Interviewer: A lone aromatic residue, a phenylalanine, marks this site on an antibiotic biosynthesis monooxygenase from Nocardioides immobilis.

The target: MSSPTPPEAPRTVSRGAASEAERVPALVGGGSSAAHQPRAHRRALDAHSSQGRNGMSVLVMVTITPKPECLDELTEKLQSAISAFHAEPGCDLYALHRTEDQIVAIERWRDADAFRAHQGGDAARSGAAMMAGKLARSPELQLLQALPAGDPAKGAVRP

The starting minibinder: SLKERAQELLVDAILELNDRDPDEEVEGYVKITKDGKPLKLKKFKVGSKLSLVEDENGDYYIKIE

The two are predicted to dock like this:
């Protein structure tokens, strides 16, 4: 399995992301673009902000929609693959759920590097291969931001 | 491979969203042609459903819903 990086034109104002180019990836948004930042003096070095965000956990919901005749098979195969996902460095959570016609995973990865390594790793390639030809549509990914509340064991997805 | 390069585009988009506040929009390239060129900037935000789709010409794009 290989993961050649797609050629991505440099994003400018944002940065800290994996894009490169003449700006740091230059970066998106003012935050990262901090071309002018009236900050607390100590925090005038707010360049750390984008790096802190890149070190933040990544929480995603993945929805898989098998062809109806493949739903039970893919459910079982994904359940069997879970130990490989859990063994990946930085996998804080990989929890499968299903509805009547979809399989839904909630995943938390320790940081951006862990998420990228998972997406380019052998277990993810094997998962994609097992699903090839068996989906009614491509898997859908949604980035989630946690809203922790109450008891962390009950009100957060892997704090 | 072209599909792997396109997958990296999807990963980059997710990670760009992870850098943002929930109400911010980002722009990112959402298409890569069969010769590897990224095209077509689109805006998307936290909560968007992103999927990688191959079109009939062999190009890949990120579908945003």
């Amino acid at each position: 399995m290989s993961s050649p990086t797609p050629p991505e034109a440099p994003r400018t104002v944002s940065r800290g992301a994996a894009s490169e180019a003449e700006r740091v990836p230059a970066l998106v948004g003012g935050g990262s673009s901090a071309a002018h930042q009236p900050r607390a003096h100590r925090r005038a070095l707010d360049a750390h902000s984008s790096q802190g965000r890149n070190g933040m956990s990544v929480l995603v919901m993945v929805t898989i929609t098998p062809k109806p005749e493949c739903l039970d098979e893919l459910t079982e195969k994904l359940q069997s693959a879970i130990s490989a996902f859990h063994a990946e460095p930085g996998c804080d959570l990989y929890a499968l759920h299903r509805t009547e016609d979809q399989i839904v995973a909630i995943e938390r990865w320790r940081d951006a590097d862990a998420f990228r390594a998972h997406q380019g790793g052998d277990a993810a390639r094997s998962g994609a291969a097992m699903m090839a030809g068996k989906l009614a549509r491509s898997p859908e990914l949604q980035l989630l931001q946690a809203l922790p509340a109450g008891d962390p064991a009950k009100g957060a997805v892997r704090p | 491979s072209l599909k792997e390069r396109a997958q990296e585009l999807l990963v980059d988009a997710i990670l760009e969203l992870n850098d943002r506040d929930p109400d911010e929009e980002v722009e990112g390239y959402v298409k890569i042609t069969k010769d590897g060129k990224p095209l077509k900037l689109k805006k998307f935000k936290v909560g968007s459903k992103l999927s990688l789709v191959e079109d009939e010409n062999g190009d890949y794009y990120i579908k945003i819903e």

How do they meet?

Designer: The binder's first helix lies against that residue, target F115, while its fourth strand pairs with the target's strand at L141. These structures and binding effects, however believable, are computed rather than measured. Throughout, replaced residues are the binder's, and the residues they touch are the target's.

Interviewer: What about E4->M, I14->N, L17->Y and P22->T? E4 forms a salt bridge with R125, I14 rests on F115, L141 and L143, L17 on L143, and P22 on Q145.

Designer: Predicted binding is far weaker, with no reliable pose. A polar asparagine in that greasy patch is the likeliest problem, though the replacements can't be separated.

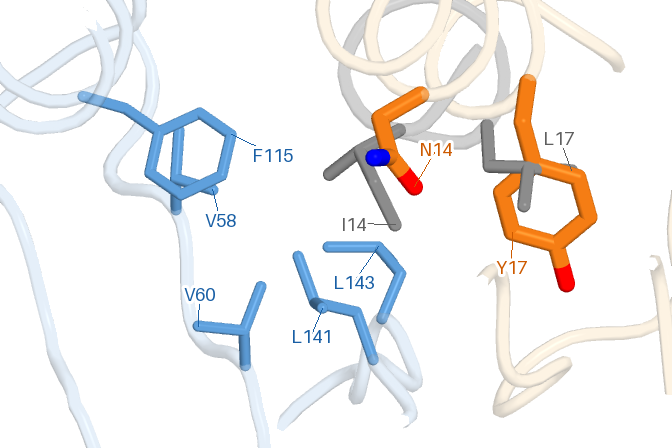
I14->N and L17->Y, overlaid on the earlier pose near F115, L141 and L143, with old side chains gray, new ones orange and target residues blue. Throughout, dashed lines are the polar contacts of just the one model drawn; a bond that most other predictions lack is treated as absent in the text.

Interviewer: And D12->S, N18->E, S51->G and E65->L? D12 pairs with R116, and N18 hydrogen-bonds to the S57 backbone and touches V58 and L143. S51 meets S138 and E140, and E65 sits near the like-charged E140.

Designer: This mutant is predicted to destabilize the complex greatly, and no trustworthy pose emerges. Losing a salt bridge and loosening the strand with glycine could both contribute.

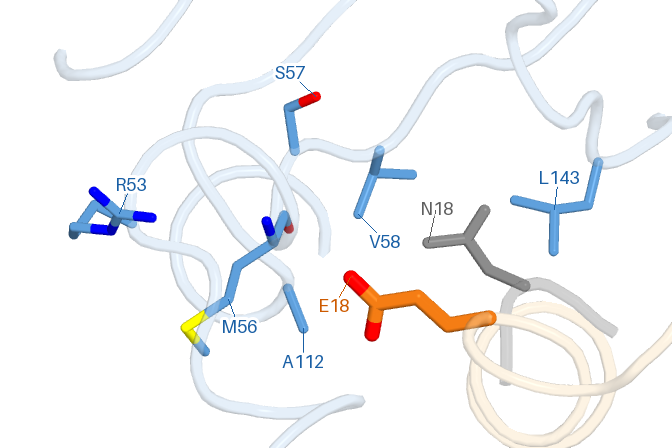
N18->E near S57, V58 and L143.

Interviewer: Take L15->D, E16->S, G28->S and G36->F. Only L15 has steady contacts, with A112 and F115.

Designer: Predicted affinity falls. D15 merely grazes A112, and the binder shifts, losing its bonds to R125 and Q119. A carboxylate probably suits that nonpolar surface poorly.

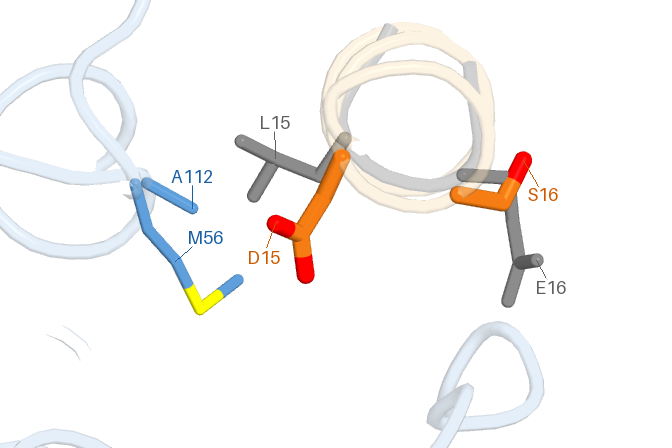
L15->D and E16->S near M56 and A112, with the old binder overlaid on the new pose.

Interviewer: How about E8->Q, L15->A, D19->E and R20->K? E8 has no steady partner, L15 covers A112 and F115, D19 touches R53, and R20 bonds to S32 and, through its backbone, Q145.

Designer: They are expected to reduce affinity. E19 moves to N54, K20 holds nothing steadily, and A15 seems too short to reach F115.

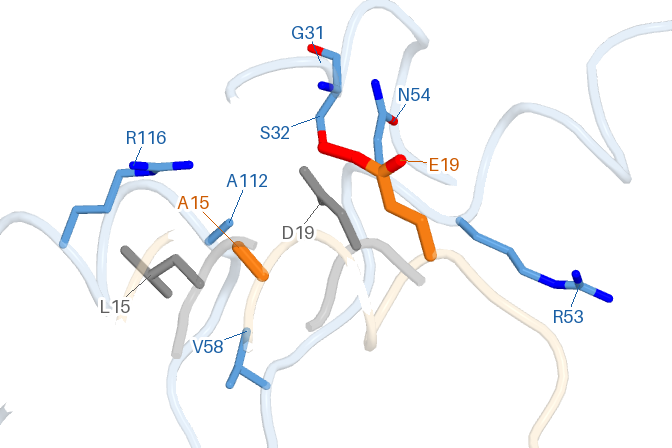
D19->E and L15->A near R53, N54 and A112.

Interviewer: Now E4->M, E8->Q, D12->N and L15->Y. E4 and D12 pair with R125 and R116, E8 is free, and L15 sits on A112 and F115.

Designer: Predicted binding is weaker. In a different pose, Y15 touches N54 and A112 and hydrogen-bonds to D113. That apparently can't make up for losing F115 and both salt bridges.

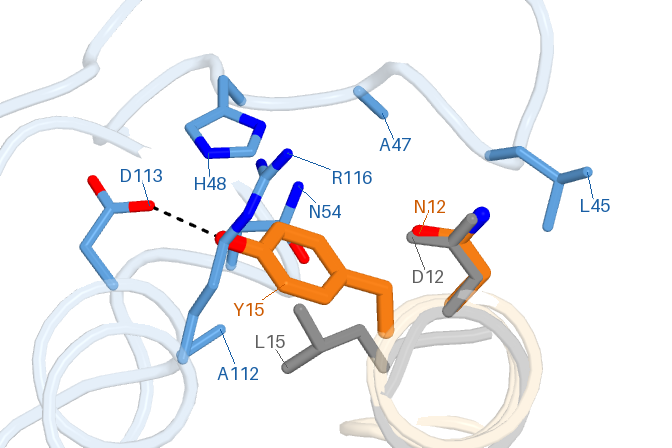
L15->Y and D12->N near A112, D113 and R116, with the old binder overlaid on the new pose.

Interviewer: What of E8->Q, L15->M, L17->A and V46->N? E8 and L15 start as before, L17 and V46 both touch L143, and V46 also meets Q145.

Designer: Predicted affinity drops. The pose changes, and although M15 keeps A112 and F115, A17 hardly reaches L143 and N46 puts a polar group against it. Poorer nonpolar cover there may be the cost.

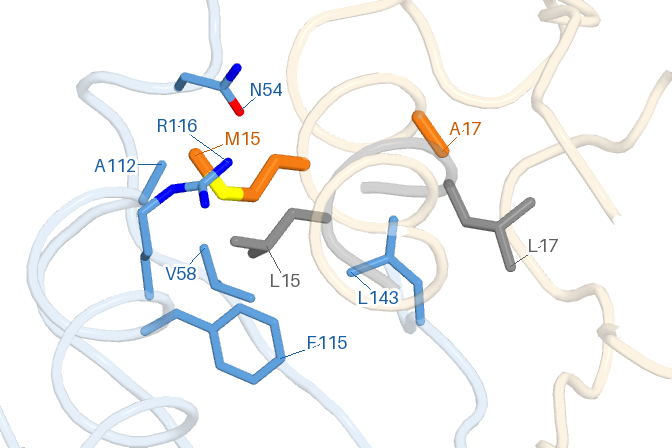
L15->M and L17->A near A112, F115 and L143.

Interviewer: Consider E4->M, R5->E, N18->R and E27->D. E4 pairs with R125, N18 meets S57, V58 and L143, and the others are free.

Designer: Predicted binding is about the same. R18 bonds to the backbones of R53 and M56, and binder D19 gains a salt bridge with R53, perhaps offsetting the one lost at R125.

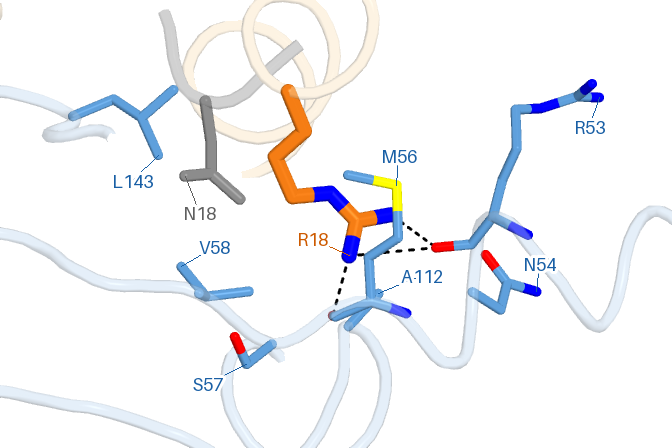
N18->R near R53, M56, V58 and L143.

Interviewer: And E16->A with N18->V? E16 has no steady contact, and N18 lies by S57, V58 and L143.

Designer: Predicted binding is far stronger, and this becomes the running best. In a new pose, V18 rests on M56 and its backbone bonds to R53. A compact nonpolar side chain plausibly suits the methionine. A16 makes no steady contact but may help by favoring the helix.

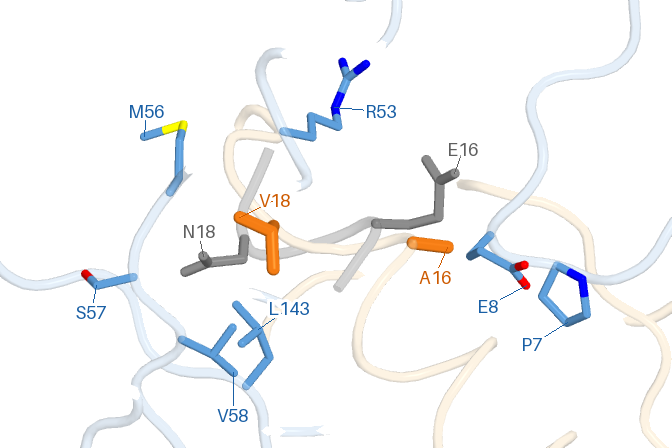
N18->V and E16->A near R53, M56 and V58.

Interviewer: From there, V18->A, D19->E, R20->N and Y29->E? V18 and D19 touch R53 and M56, R20 lies against the like-charged R53 and bonds to Q145, and Y29 brushes S3.

Designer: That is predicted to destabilize the complex. A18 touches L143 instead, N20 loses steady contact, and the R125 salt bridge breaks. Neither A18 nor E19 holds M56, which may matter.

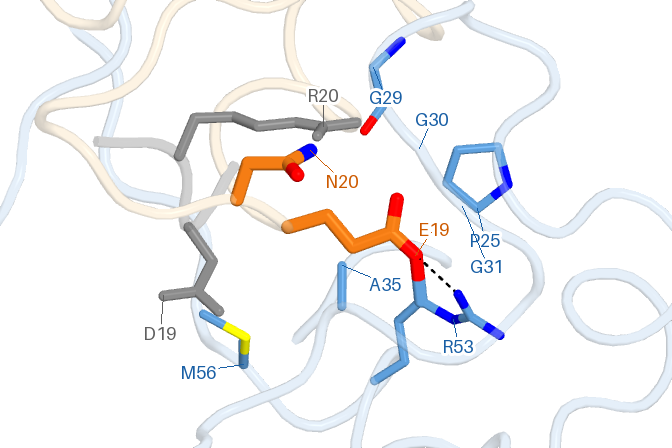
D19->E and R20->N near R53 and M56.

Interviewer: What about Q7->E, L10->T, L15->N and R20->F? Q7 hydrogen-bonds to Q119, L10 touches L141, L15 covers V58, A112 and F115, and R20 meets R53 and Q145.

Designer: Predicted affinity falls steeply, leaving no dependable pose. Making two leucines polar probably strips too much from the helix's nonpolar face.

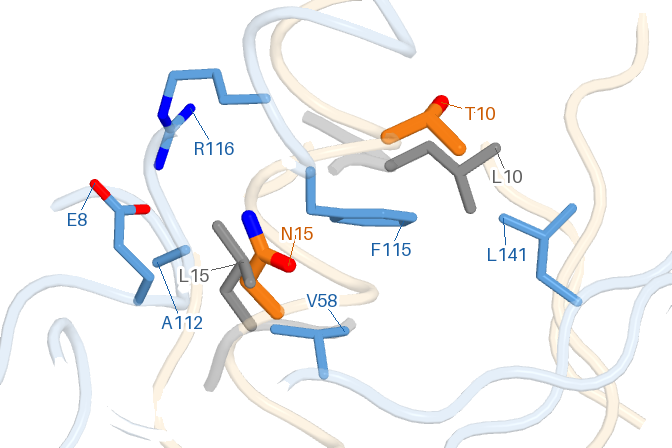
L15->N and L10->T, overlaid on the earlier pose near A112, F115 and L141.

Interviewer: Take E4->D, L10->F, V11->T and S48->Q. E4 pairs with R125, L10 touches L141, V11 meets F115, R116 and Q119, and S48 skims L141 and Q142.

Designer: They are expected to enhance affinity, giving a new running best. All four keep their partners, while binder K49 gains E140 and Q7 loses its bond to Q119. The larger F10 may cover L141 better, but the contacts don't settle the cause.

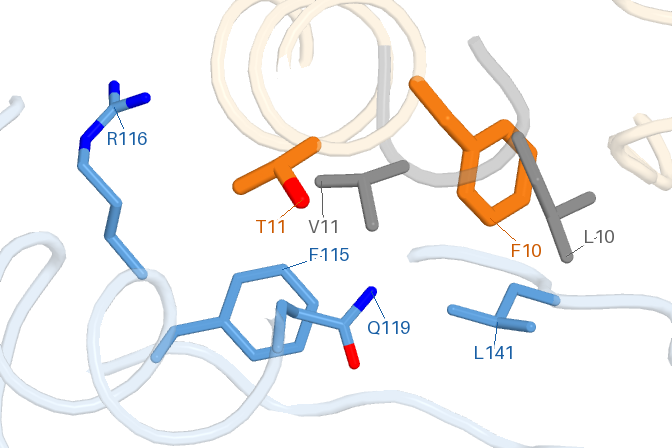
V11->T and L10->F near F115, R116, Q119 and L141.

Interviewer: How about D4->E, D19->Q, R20->G and L41->E? D4 pairs with R125, D19 meets R53 and M56, R20 meets R53 and Q145, and L41 is free.

Designer: Predicted binding is much weaker. The binder sits differently, E4 misses R125, and G20 bonds to R53 through its backbone but loses Q145. Glycine may loosen the loop, and E41 could disturb the binder's own fold.

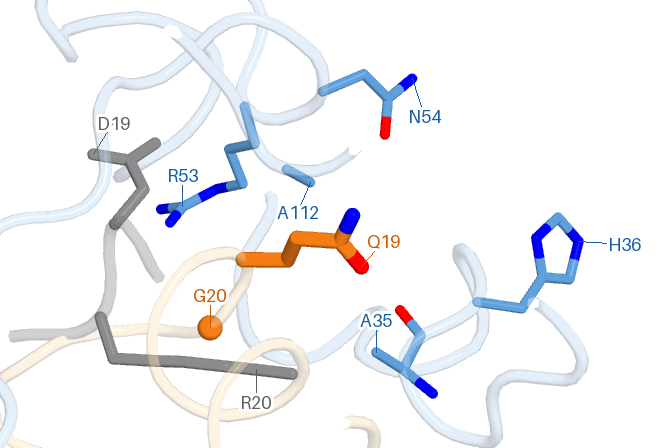
D19->Q and R20->G near R53 and N54, with the old binder overlaid on the new pose.

Interviewer: And L50->R with S51->P? L50 pairs backbone to backbone with L141, and S51 touches S138 and E140.

Designer: Predicted affinity plunges, and no credible pose remains. Proline lacks a backbone NH and likely distorts the pairing strand, though the arginine could also be responsible.

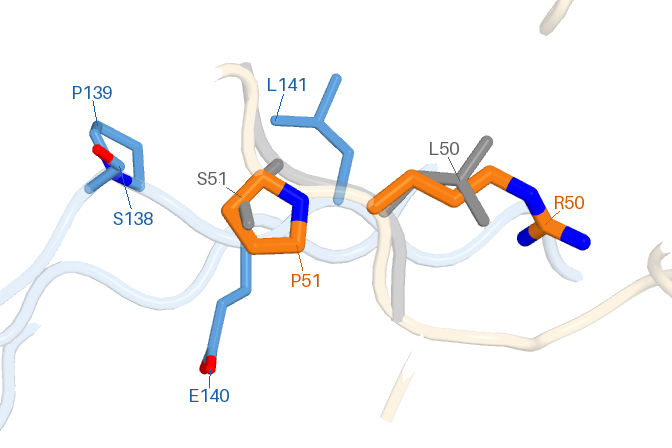
S51->P and L50->R, overlaid on the earlier pose beside S138 to L141.

Interviewer: What of L50->F and Y61->E? L50 has that backbone bond to L141, and Y61 no steady contact.

Designer: Predicted binding is essentially unchanged, so the running best stands. F50 keeps the bond, which presumably needs strand shape more than one particular side chain.

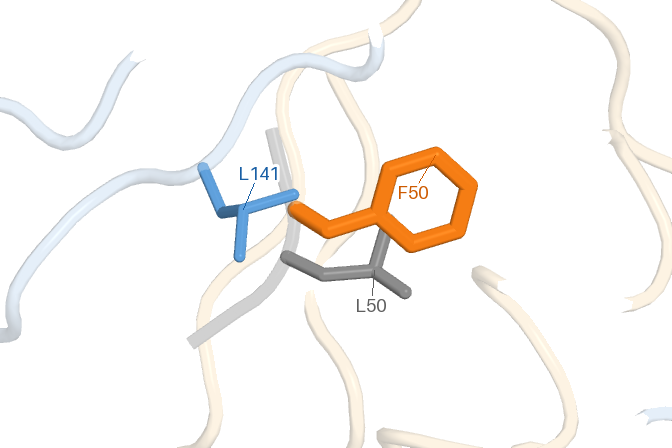
L50->F beside L141.

Interviewer: Consider R20->K, V46->I, L50->F and E65->Q. R20 meets R53 and Q145, V46 grazes L143 and Q145, L50 pairs with L141, and E65 lies near E140.

Designer: This is predicted to stabilize the complex and becomes the running best. I46 settles on L143, as do binder I14 and V18, although L17 lets go. F50 and K20 keep their backbone bonds to L141 and Q145. K20 and Q65 also remove like-charge pairings with R53 and E140, so better packing and less repulsion may both help.

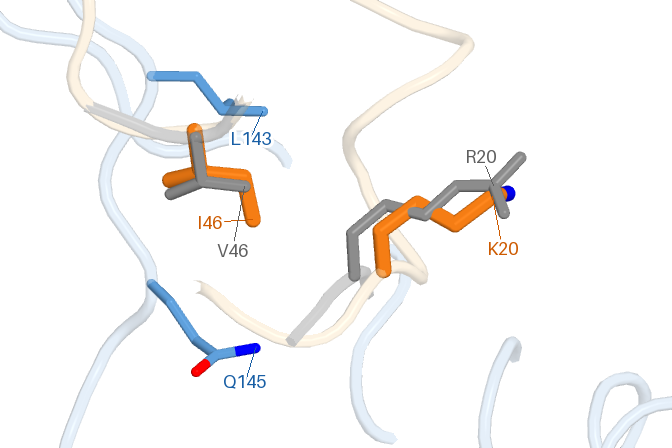
R20->K and V46->I near L143 and Q145, with the old binder overlaid on the new pose.

Interviewer: And D4->E, F10->L, T11->V and D21->E? D4 pairs with R125, F10 touches L141, T11 meets F115, R116 and Q119, and D21 is free.

Designer: Predicted affinity falls. E4 only brushes R125, L10 loses L141, and V11 loses R116. Three of these undo earlier replacements, suggesting that D4, F10 and T11 help as a group.

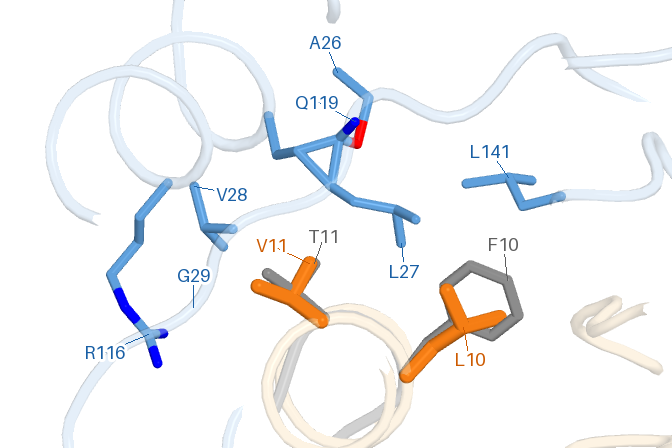
T11->V and F10->L near R116, Q119 and L141, with the old binder overlaid on the new pose.

Interviewer: Which design is best overall?

Designer: The one carrying E4->D, L10->F, V11->T, E16->A, N18->V, R20->K, V46->I, S48->Q, L50->F and E65->Q. Its modelled interface is confident, and its predicted binding is far stronger than the starting design's.

Its sequence: SLKDRAQELFTDAILALVDKDPDEEVEGYVKITKDGKPLKLKKFKIGQKFSLVEDENGDYYIKIQ

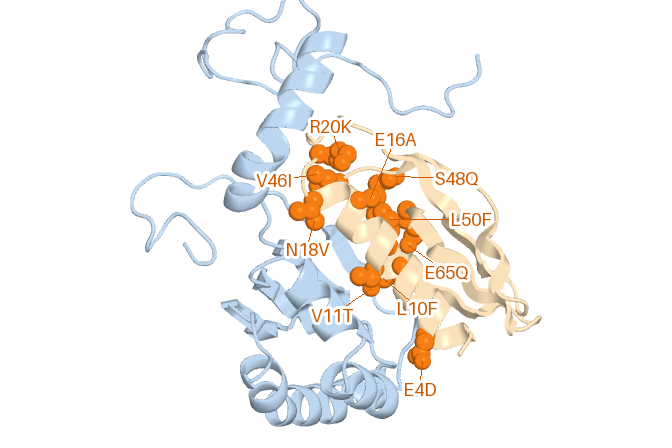
The final complex, with the target pale blue, the binder pale orange and side chains that differ from the start as orange spheres.

Interviewer: So what does this target want from a binder?

Designer: The predictions favor nonpolar side chains at binder positions 10, 14, 15, 18 and 46, covering target M56, A112, F115, L141 and L143, with a small branched residue such as threonine at 11. They favor aspartates at 4 and 12, facing R125 and R116, and a regular backbone from 47 to 51 pairing with the target's strand. Since replacements came in groups, the cautions are inferences: avoid polar or undersized residues on the nonpolar face, glycine or proline in the pairing strand, and like charges beside R53 and E140.